Engineer: The target is a pyridoxamine 5'-phosphate oxidase family protein from Pseudarthrobacter.

Target sequence: MNTTTPSPSPEGSDAGTRRLAPDACWELLAESVVGRLAVIVEQRPKIFPINYVLDGKSVVFRTAAGTAFWGSVGQDIAIEADGYQADSQSAWSVVVSGQAHVIVAPEQIAAVDALGLEPWQSGEKHNYIRLTPGSVTGRRFHTTRPGVWHPPEFDPATSSFQ

Starting minibinder: SSKEEMLELFKKHKKELKKNPNKKEAKKFLINIAKEMIKQAKEYLDEEDYKEFSKEVKKLVKSFQ

A model of the two together, with the target as the first chain:
């Protein structure tokens, strides 16, 4: 019997919600192209929809000039994506948090242009941001149909973030 | 050159930020992008171009209103 592991699985409670291992989080992120960017500007949270692409274990997105772009430059940010897997009747949500870096060197701009990220608007080729992850967390939920997520059964250990 | 392209991009960002009516916020954003670009210039430009780039960007930040 294996009584302990030095690195316990990050998959947590079995009360209808499971924490996902980091590699599973990255695999799920790779299956989507739309996320939500969270930034803090003047102590207020802002959320923006984004298109993203993965480049290894980093997230690259493109945004128009404005609060989303300027609020990201050199700051801690988060990106969330979610989806539904019909064959297992489950939904997932993944959050990547970390430091955002503007991509400004010409060679790096050319490399991210090659990743195939759709431009938001013509002429915005220099507004790429790379999120270098500080953490990646994910959860999986049971659903009965797309878009209907069932809350986990109450568990004080996992419900501390209600 | 890569230095010239990066300077042109920084000047474009500076021009965009001058349109922001909140001048304190615009200056903060300009400093943030300057720091990011100088850091990447150190990584991607040779030593001479990096020093010239850094000097020019700092000058442009100082003159921002």
């Amino acid at each position: 019997m294996n009584t302990t592991t030095p690195s316990p699985s990050p998959e947590g409670s079995d009360a209808g919600t499971r924490r996902l291992a980091p590699d599973a989080c990255w695999e799920l992120l790779a299956e989507s192209v739309v996320g939500r960017l969270a930034v803090i500007v003047e102590q207020r949270p802002k959320i923006f929809p984004i298109n993203y692409v993965l480049d290894g274990k980093s997230v690259v997105f493109r945004t128009a000039a404005g609060t989303a772009f300027w609020g990201s430059v050199g700051q801690d940010i988060a990106i969330e994506a979610d989806g539904y897997q019909a064959d297992s009747q489950s939904a997932w949500s993944v959050v990547v948090s970390g430091q955002a870096h503007v991509i400004v060197a010409p060679e790096q701009i050319a490399a991210v242009d090659a990743l195939g990220l759709e431009p938001w608007q013509s002429g915005e080729k220099h507004n790429y941001i790379r999120l270098t992850p500080g953490s990646v967390t994910g959860r999986r939920f049971h659903t009965t149909r797309p878009g209907v997520w069932h809350p986990p059964e109450f568990d004080p250990a996992t419900s501390s973030f209600q | 050159s890569s230095k010239e392209e990066m300077l042109e991009l920084f000047k474009k960002h500076k021009k965009e930020l001058k349109k922001n009516p909140n001048k304190k916020e615009a200056k903060k954003f300009l400093i943030n992008i300057a720091k990011e670009m100088i850091k990447q210039a150190k990584e991607y430009l040779d030593e001479e171009d990096y020093k010239e780039f850094s000097k020019e960007v700092k000058k442009l930040v100082k003159s921002f209103q």

Analyst: Every structure and effect on binding here is a computational prediction, not a measurement.

Engineer: Is the binder variant with Leu17→Val and Asn32→Phe worse at binding than the starting design?

Analyst: Yes, it is predicted to be far worse. Phe32 nestles against the target's Phe69, Trp70, Val73 and Val102, but the shorter Val17 loses leucine's contact with Trp70. The binder's His13 also loses Trp70, and its Ile33 loses Val102. Either change could be responsible.

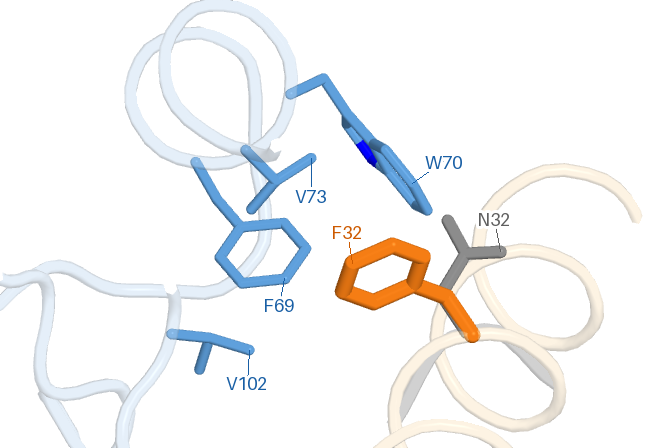
Asn32→Phe with the old binder overlaid on the new pose, showing the old side chain in gray, the new in orange, and target Phe69, Trp70, Val73 and Val102 in blue. The close-ups each come from a single predicted structure, whose polar contacts are dashed; the text follows the consensus of the predictions, so the two can differ.

Engineer: Is it correct to say that Leu17→Phe outperforms the starting design?

Analyst: No, it is predicted to underperform by a wide margin. Phe17 still meets target Trp70, but binder His13 and Ile33 lose target Phe69 and Val102, respectively. The ring may disturb the surrounding packing.

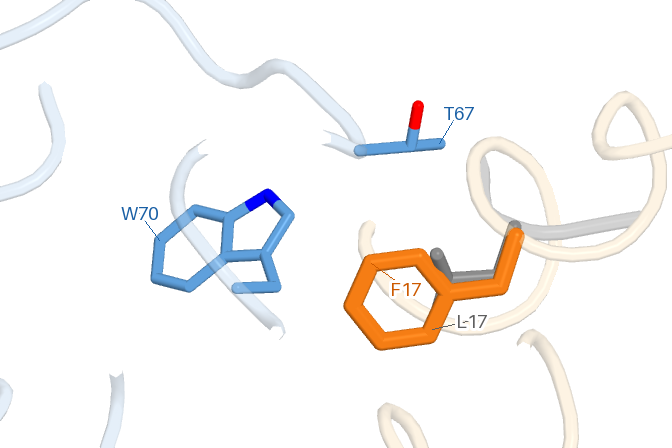
Leu17→Phe beside target Thr67 and Trp70.

Engineer: Is binding gained or reduced with His13→Tyr and Glu25→Gln?

Analyst: Gained, in the prediction, making this the incumbent. In helix 1, Tyr13 keeps histidine's packing against target Phe69 and Trp70 and adds a hydrogen bond to target Asn127. In helix 2, neutral Gln25 hydrogen-bonds to target Glu42, where Glu25 brings like charges together. Both plausibly help, but their effects aren't separated.

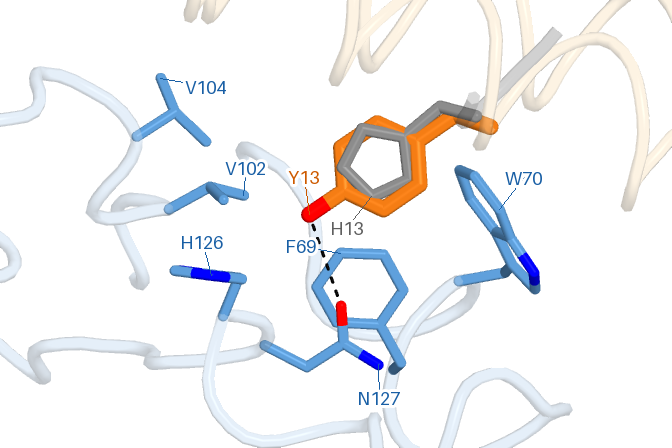
His13→Tyr among target residues including Phe69, Trp70 and Asn127.

Engineer: Is binding diminished in the Ile33→Phe variant?

Analyst: Yes, predicted binding is diminished. This helix 2 position keeps target Trp70, Val73 and Val102 and now reaches Val104. However, binder Glu36 and Gln40 lose hydrogen bonds to the target backbone at Val102 and Ala105, respectively. The extra bulk may displace them.

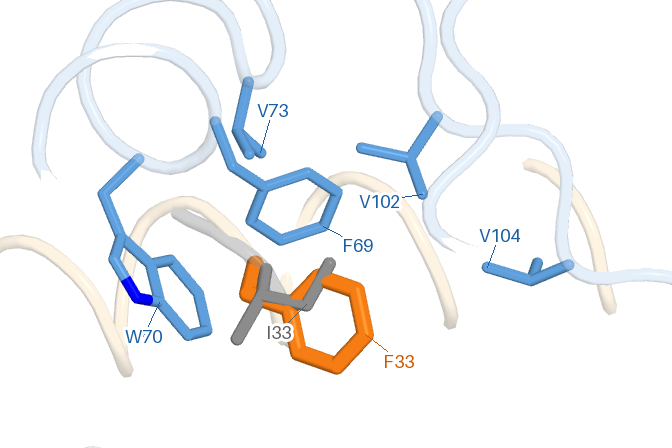
Ile33→Phe with target Phe69, Trp70, Val73, Val102 and Val104.

Engineer: Is Lys12→Leu worse at binding than the incumbent?

Analyst: No, it is computed to be equivalent, so the incumbent stays. Lysine only grazes target Glu124, and leucine only grazes target Lys125, suggesting this helix 1 position is peripheral. Binder Glu36 loses its backbone bond here too, without evident cost.

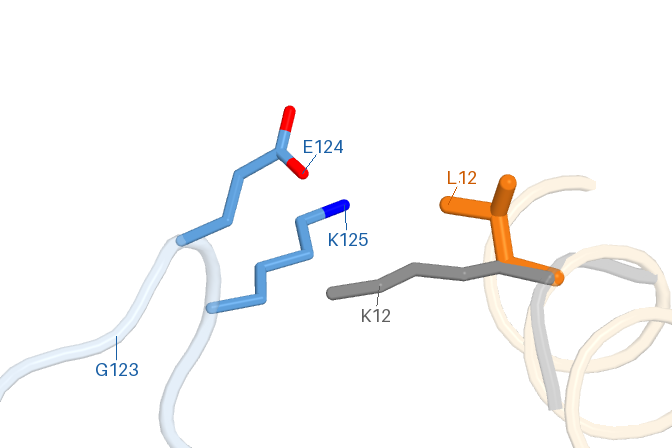
Lys12→Leu near target Gly123, Glu124 and Lys125.

Engineer: Does Met37→Ser with Gln40→Met outperform the incumbent?

Analyst: No, it is predicted to underperform. In helix 2, little Ser37 hardly reaches target Val104, which Met37 rests against. Met40 touches target Val104 and Ala105 but lacks the amide that bonds Gln40 to the backbone of Val102, Val104 and Ala105. The binder shifts, and either loss could matter.

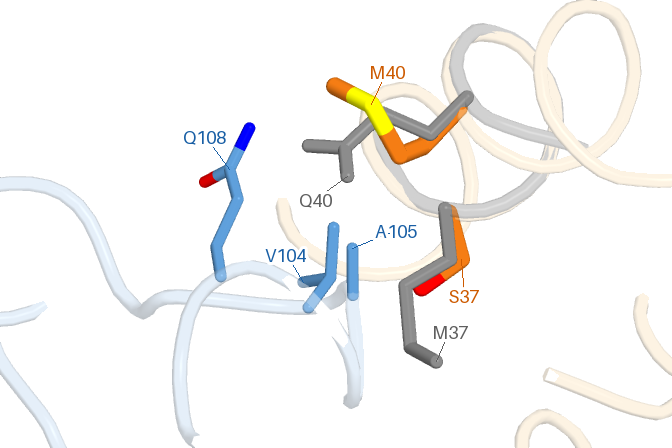
Gln40→Met and Met37→Ser near target Val104, Ala105 and Gln108, with the old binder overlaid on the new pose.

Engineer: Is binding gained or reduced with Met37→Phe?

Analyst: Predicted binding is gained, and Phe37 joins Tyr13 and Gln25 in the incumbent. Like methionine, it lies against target Val104, but the rigid ring may cover that hydrophobic side chain better. Binder Ile33 gains target Phe69, while binder Glu36 trades packing against target Val73 and Gly74 for His101.

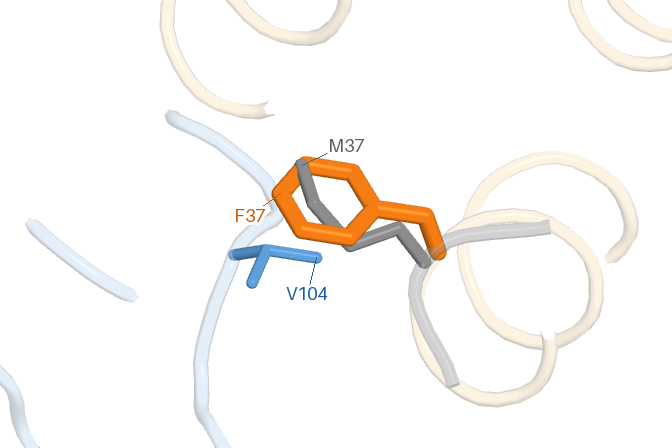
Met37→Phe beside target Val104.

Engineer: Is binding diminished with Leu17→Ile and Ile33→Leu?

Analyst: Yes, it is modelled as weaker. Ile17 retains target Trp70. Leu33 also keeps Trp70 but loses target Phe69, Val73 and Val102. Both changes preserve size and hydrophobicity, so shape probably matters, though neither is isolated.

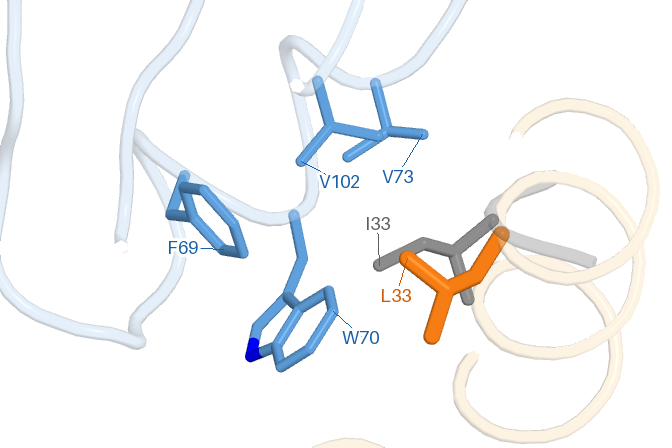
Ile33→Leu with target Phe69, Trp70, Val73 and Val102.

Engineer: Is the Gln40→Phe variant worse than the incumbent?

Analyst: Yes, its predicted binding is far worse. The ring touches target Val104 and Ala105 but cannot replace glutamine's hydrogen bonds to the backbone. The binder repositions, and its Ser2 and Met6 lose target Pro106 and Ala105, respectively. This suggests the amide anchors the whole arrangement.

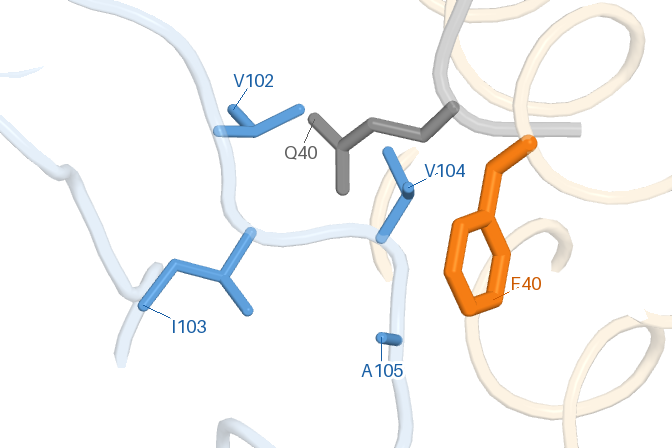
Gln40→Phe alongside target Val102 through Ala105.

Engineer: Is it correct to say that Phe37→Tyr with Gln40→Asn outperforms the incumbent?

Analyst: No, it falls far short in the prediction. Both residues still touch target Val104, but position 40's backbone bonds vanish, and binder Ser2 and Met6 lose target Pro106. Asparagine's shorter side chain probably leaves its amide out of reach, though tyrosine's hydroxyl may also cost something.

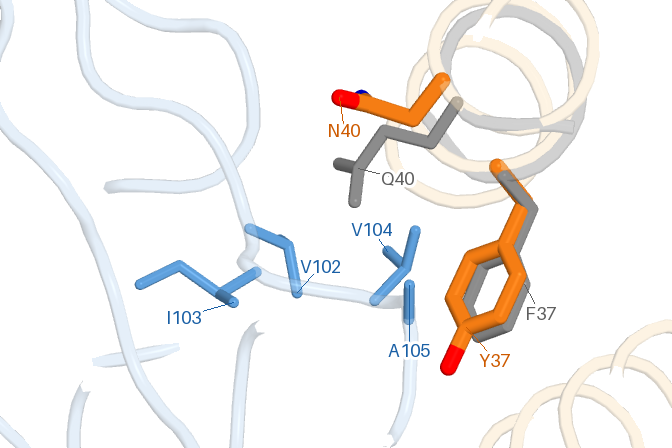
Gln40→Asn and Phe37→Tyr alongside target Val102 through Ala105.

Engineer: Is binding gained or reduced with Lys18→Glu and Lys39→Met?

Analyst: Neither; computed binding is about the same, and the changes aren't kept. Position 18 in helix 1 has no stable target contact either way. In helix 2, Met39 leans on target His101, which lysine only brushes, but that apparently adds little.

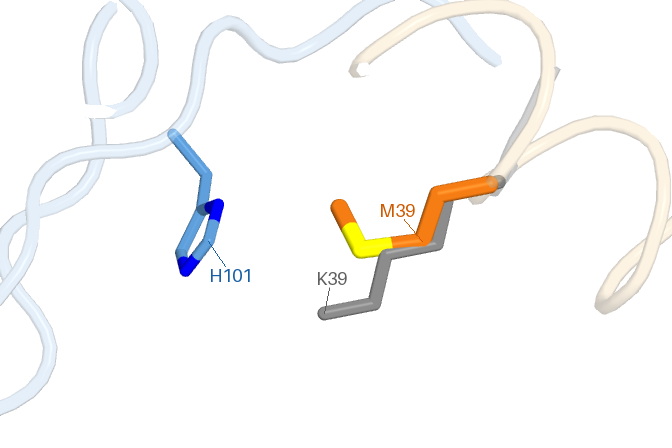
Lys39→Met beside target His101.

Engineer: Is binding diminished with Asn20→Ile and Ser63→Asp?

Analyst: No, it is predicted to hold level, so the incumbent stays. Position 20 is in a binder loop and 63 in helix 3, and neither engages the target consistently before or after.

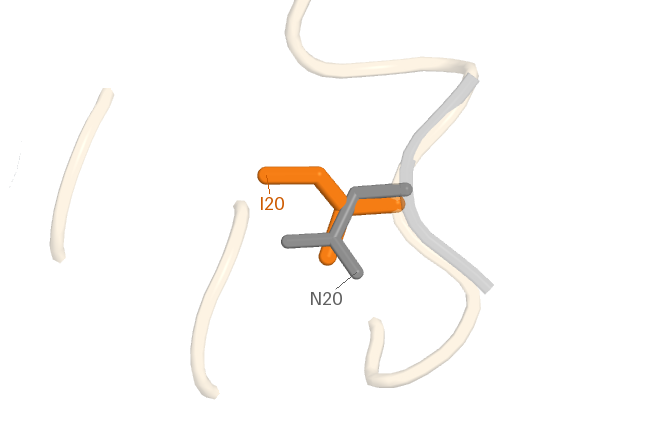
Asn20→Ile, with no target residue close enough to draw.

Engineer: Is the variant with Leu17→Met and Phe37→Ile worse at binding?

Analyst: Yes, it is expected to be much worse. Met17 still meets target Trp70, and Ile37 target Val104. Yet binder Ile33 loses target Phe69 and Val102, and binder Glu36 loses its bond to the Val102 backbone. One or both new shapes may seat the helices less well.

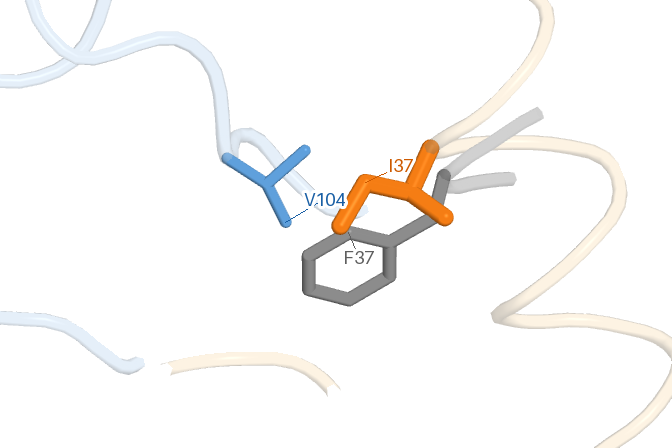
Phe37→Ile beside target Val104.

Engineer: Does Lys59→Arg outperform the incumbent?

Analyst: No, predicted performance is on par, and lysine stays. The change preserves a positive charge on helix 3, where neither side chain makes lasting contact with the target.

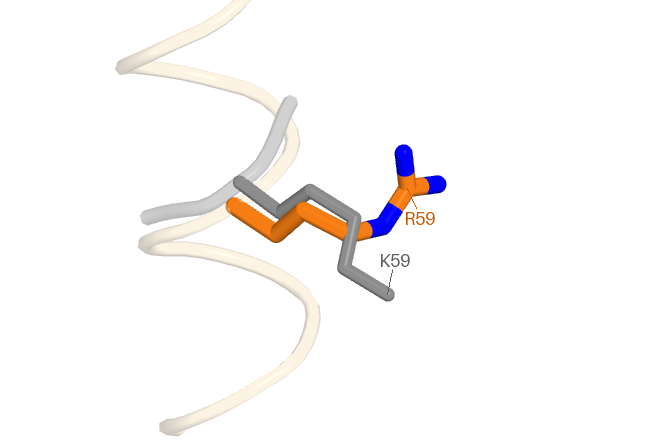
Lys59→Arg, with no target residue near enough to show.

Engineer: Is binding gained or reduced with Gln40→Trp and Tyr44→Asn?

Analyst: Greatly reduced, by the prediction. Trp40 touches target Val104 but gives up the backbone bonds. Further along helix 2, Asn44 loses tyrosine's packing against target Ala105 and Gln108 and its hydrogen bond to Gln108. Binder Ser2 and Glu5 also leave target Pro106. Both changes may contribute.

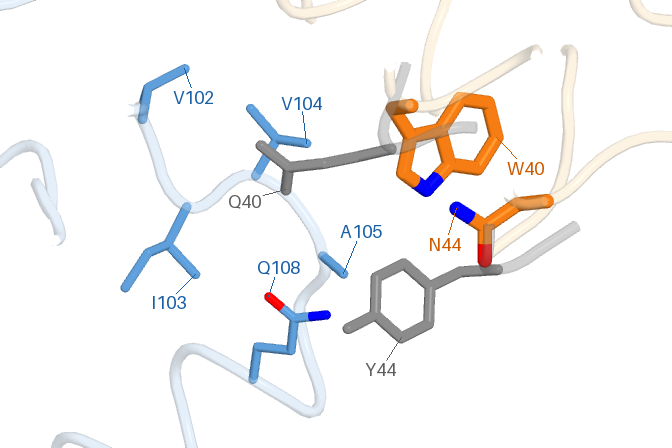
Gln40→Trp and Tyr44→Asn with target Val102 through Ala105 and Gln108.

Engineer: Is binding diminished in the Phe29→Trp variant?

Analyst: No, modelled binding is essentially unchanged, and Phe29 stays. Either ring reaches from helix 2 to target Trp70, so the larger one seems tolerated without adding anything.

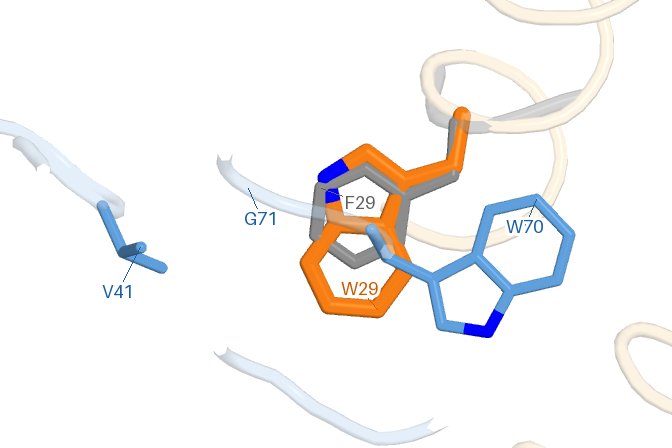
Phe29→Trp with target Val41, Trp70 and Gly71.

Engineer: Which design is best overall?

Analyst: The one carrying His13→Tyr, Glu25→Gln and Met37→Phe. It is predicted to bind far better than the start, with a confidently modelled interface.

Final sequence: SSKEEMLELFKKYKKELKKNPNKKQAKKFLINIAKEFIKQAKEYLDEEDYKEFSKEVKKLVKSFQ

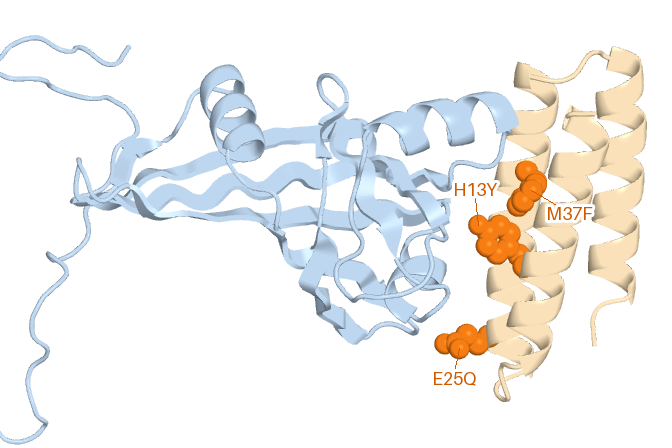
The final complex, with the target pale blue, the binder pale orange, and side chains that differ from the start as orange spheres.

Engineer: What does this target want from a binder?

Analyst: The predictions favor glutamine at binder position 40, bonding to the target backbone at Val102, Val104 and Ala105. Nearby, they favor Phe37 against target Val104, and the best design retains Tyr44 against target Ala105 and Gln108.

Around target Trp70, they favor closely fitting hydrophobic side chains on the binder: Leu17, Ile33, an aromatic at 29, and Tyr13, which also bonds to target Asn127. Opposite target Glu42, neutral Gln25 looks preferable to an acid, though that evidence is shared with Tyr13.

They argue against replacing binder Gln40, putting phenylalanine at 17 or 33, or treating similar hydrophobic residues as interchangeable. The changes at binder positions 12, 18, 20, 39, 59 and 63, at or beyond the interface's edge, bring no predicted gain.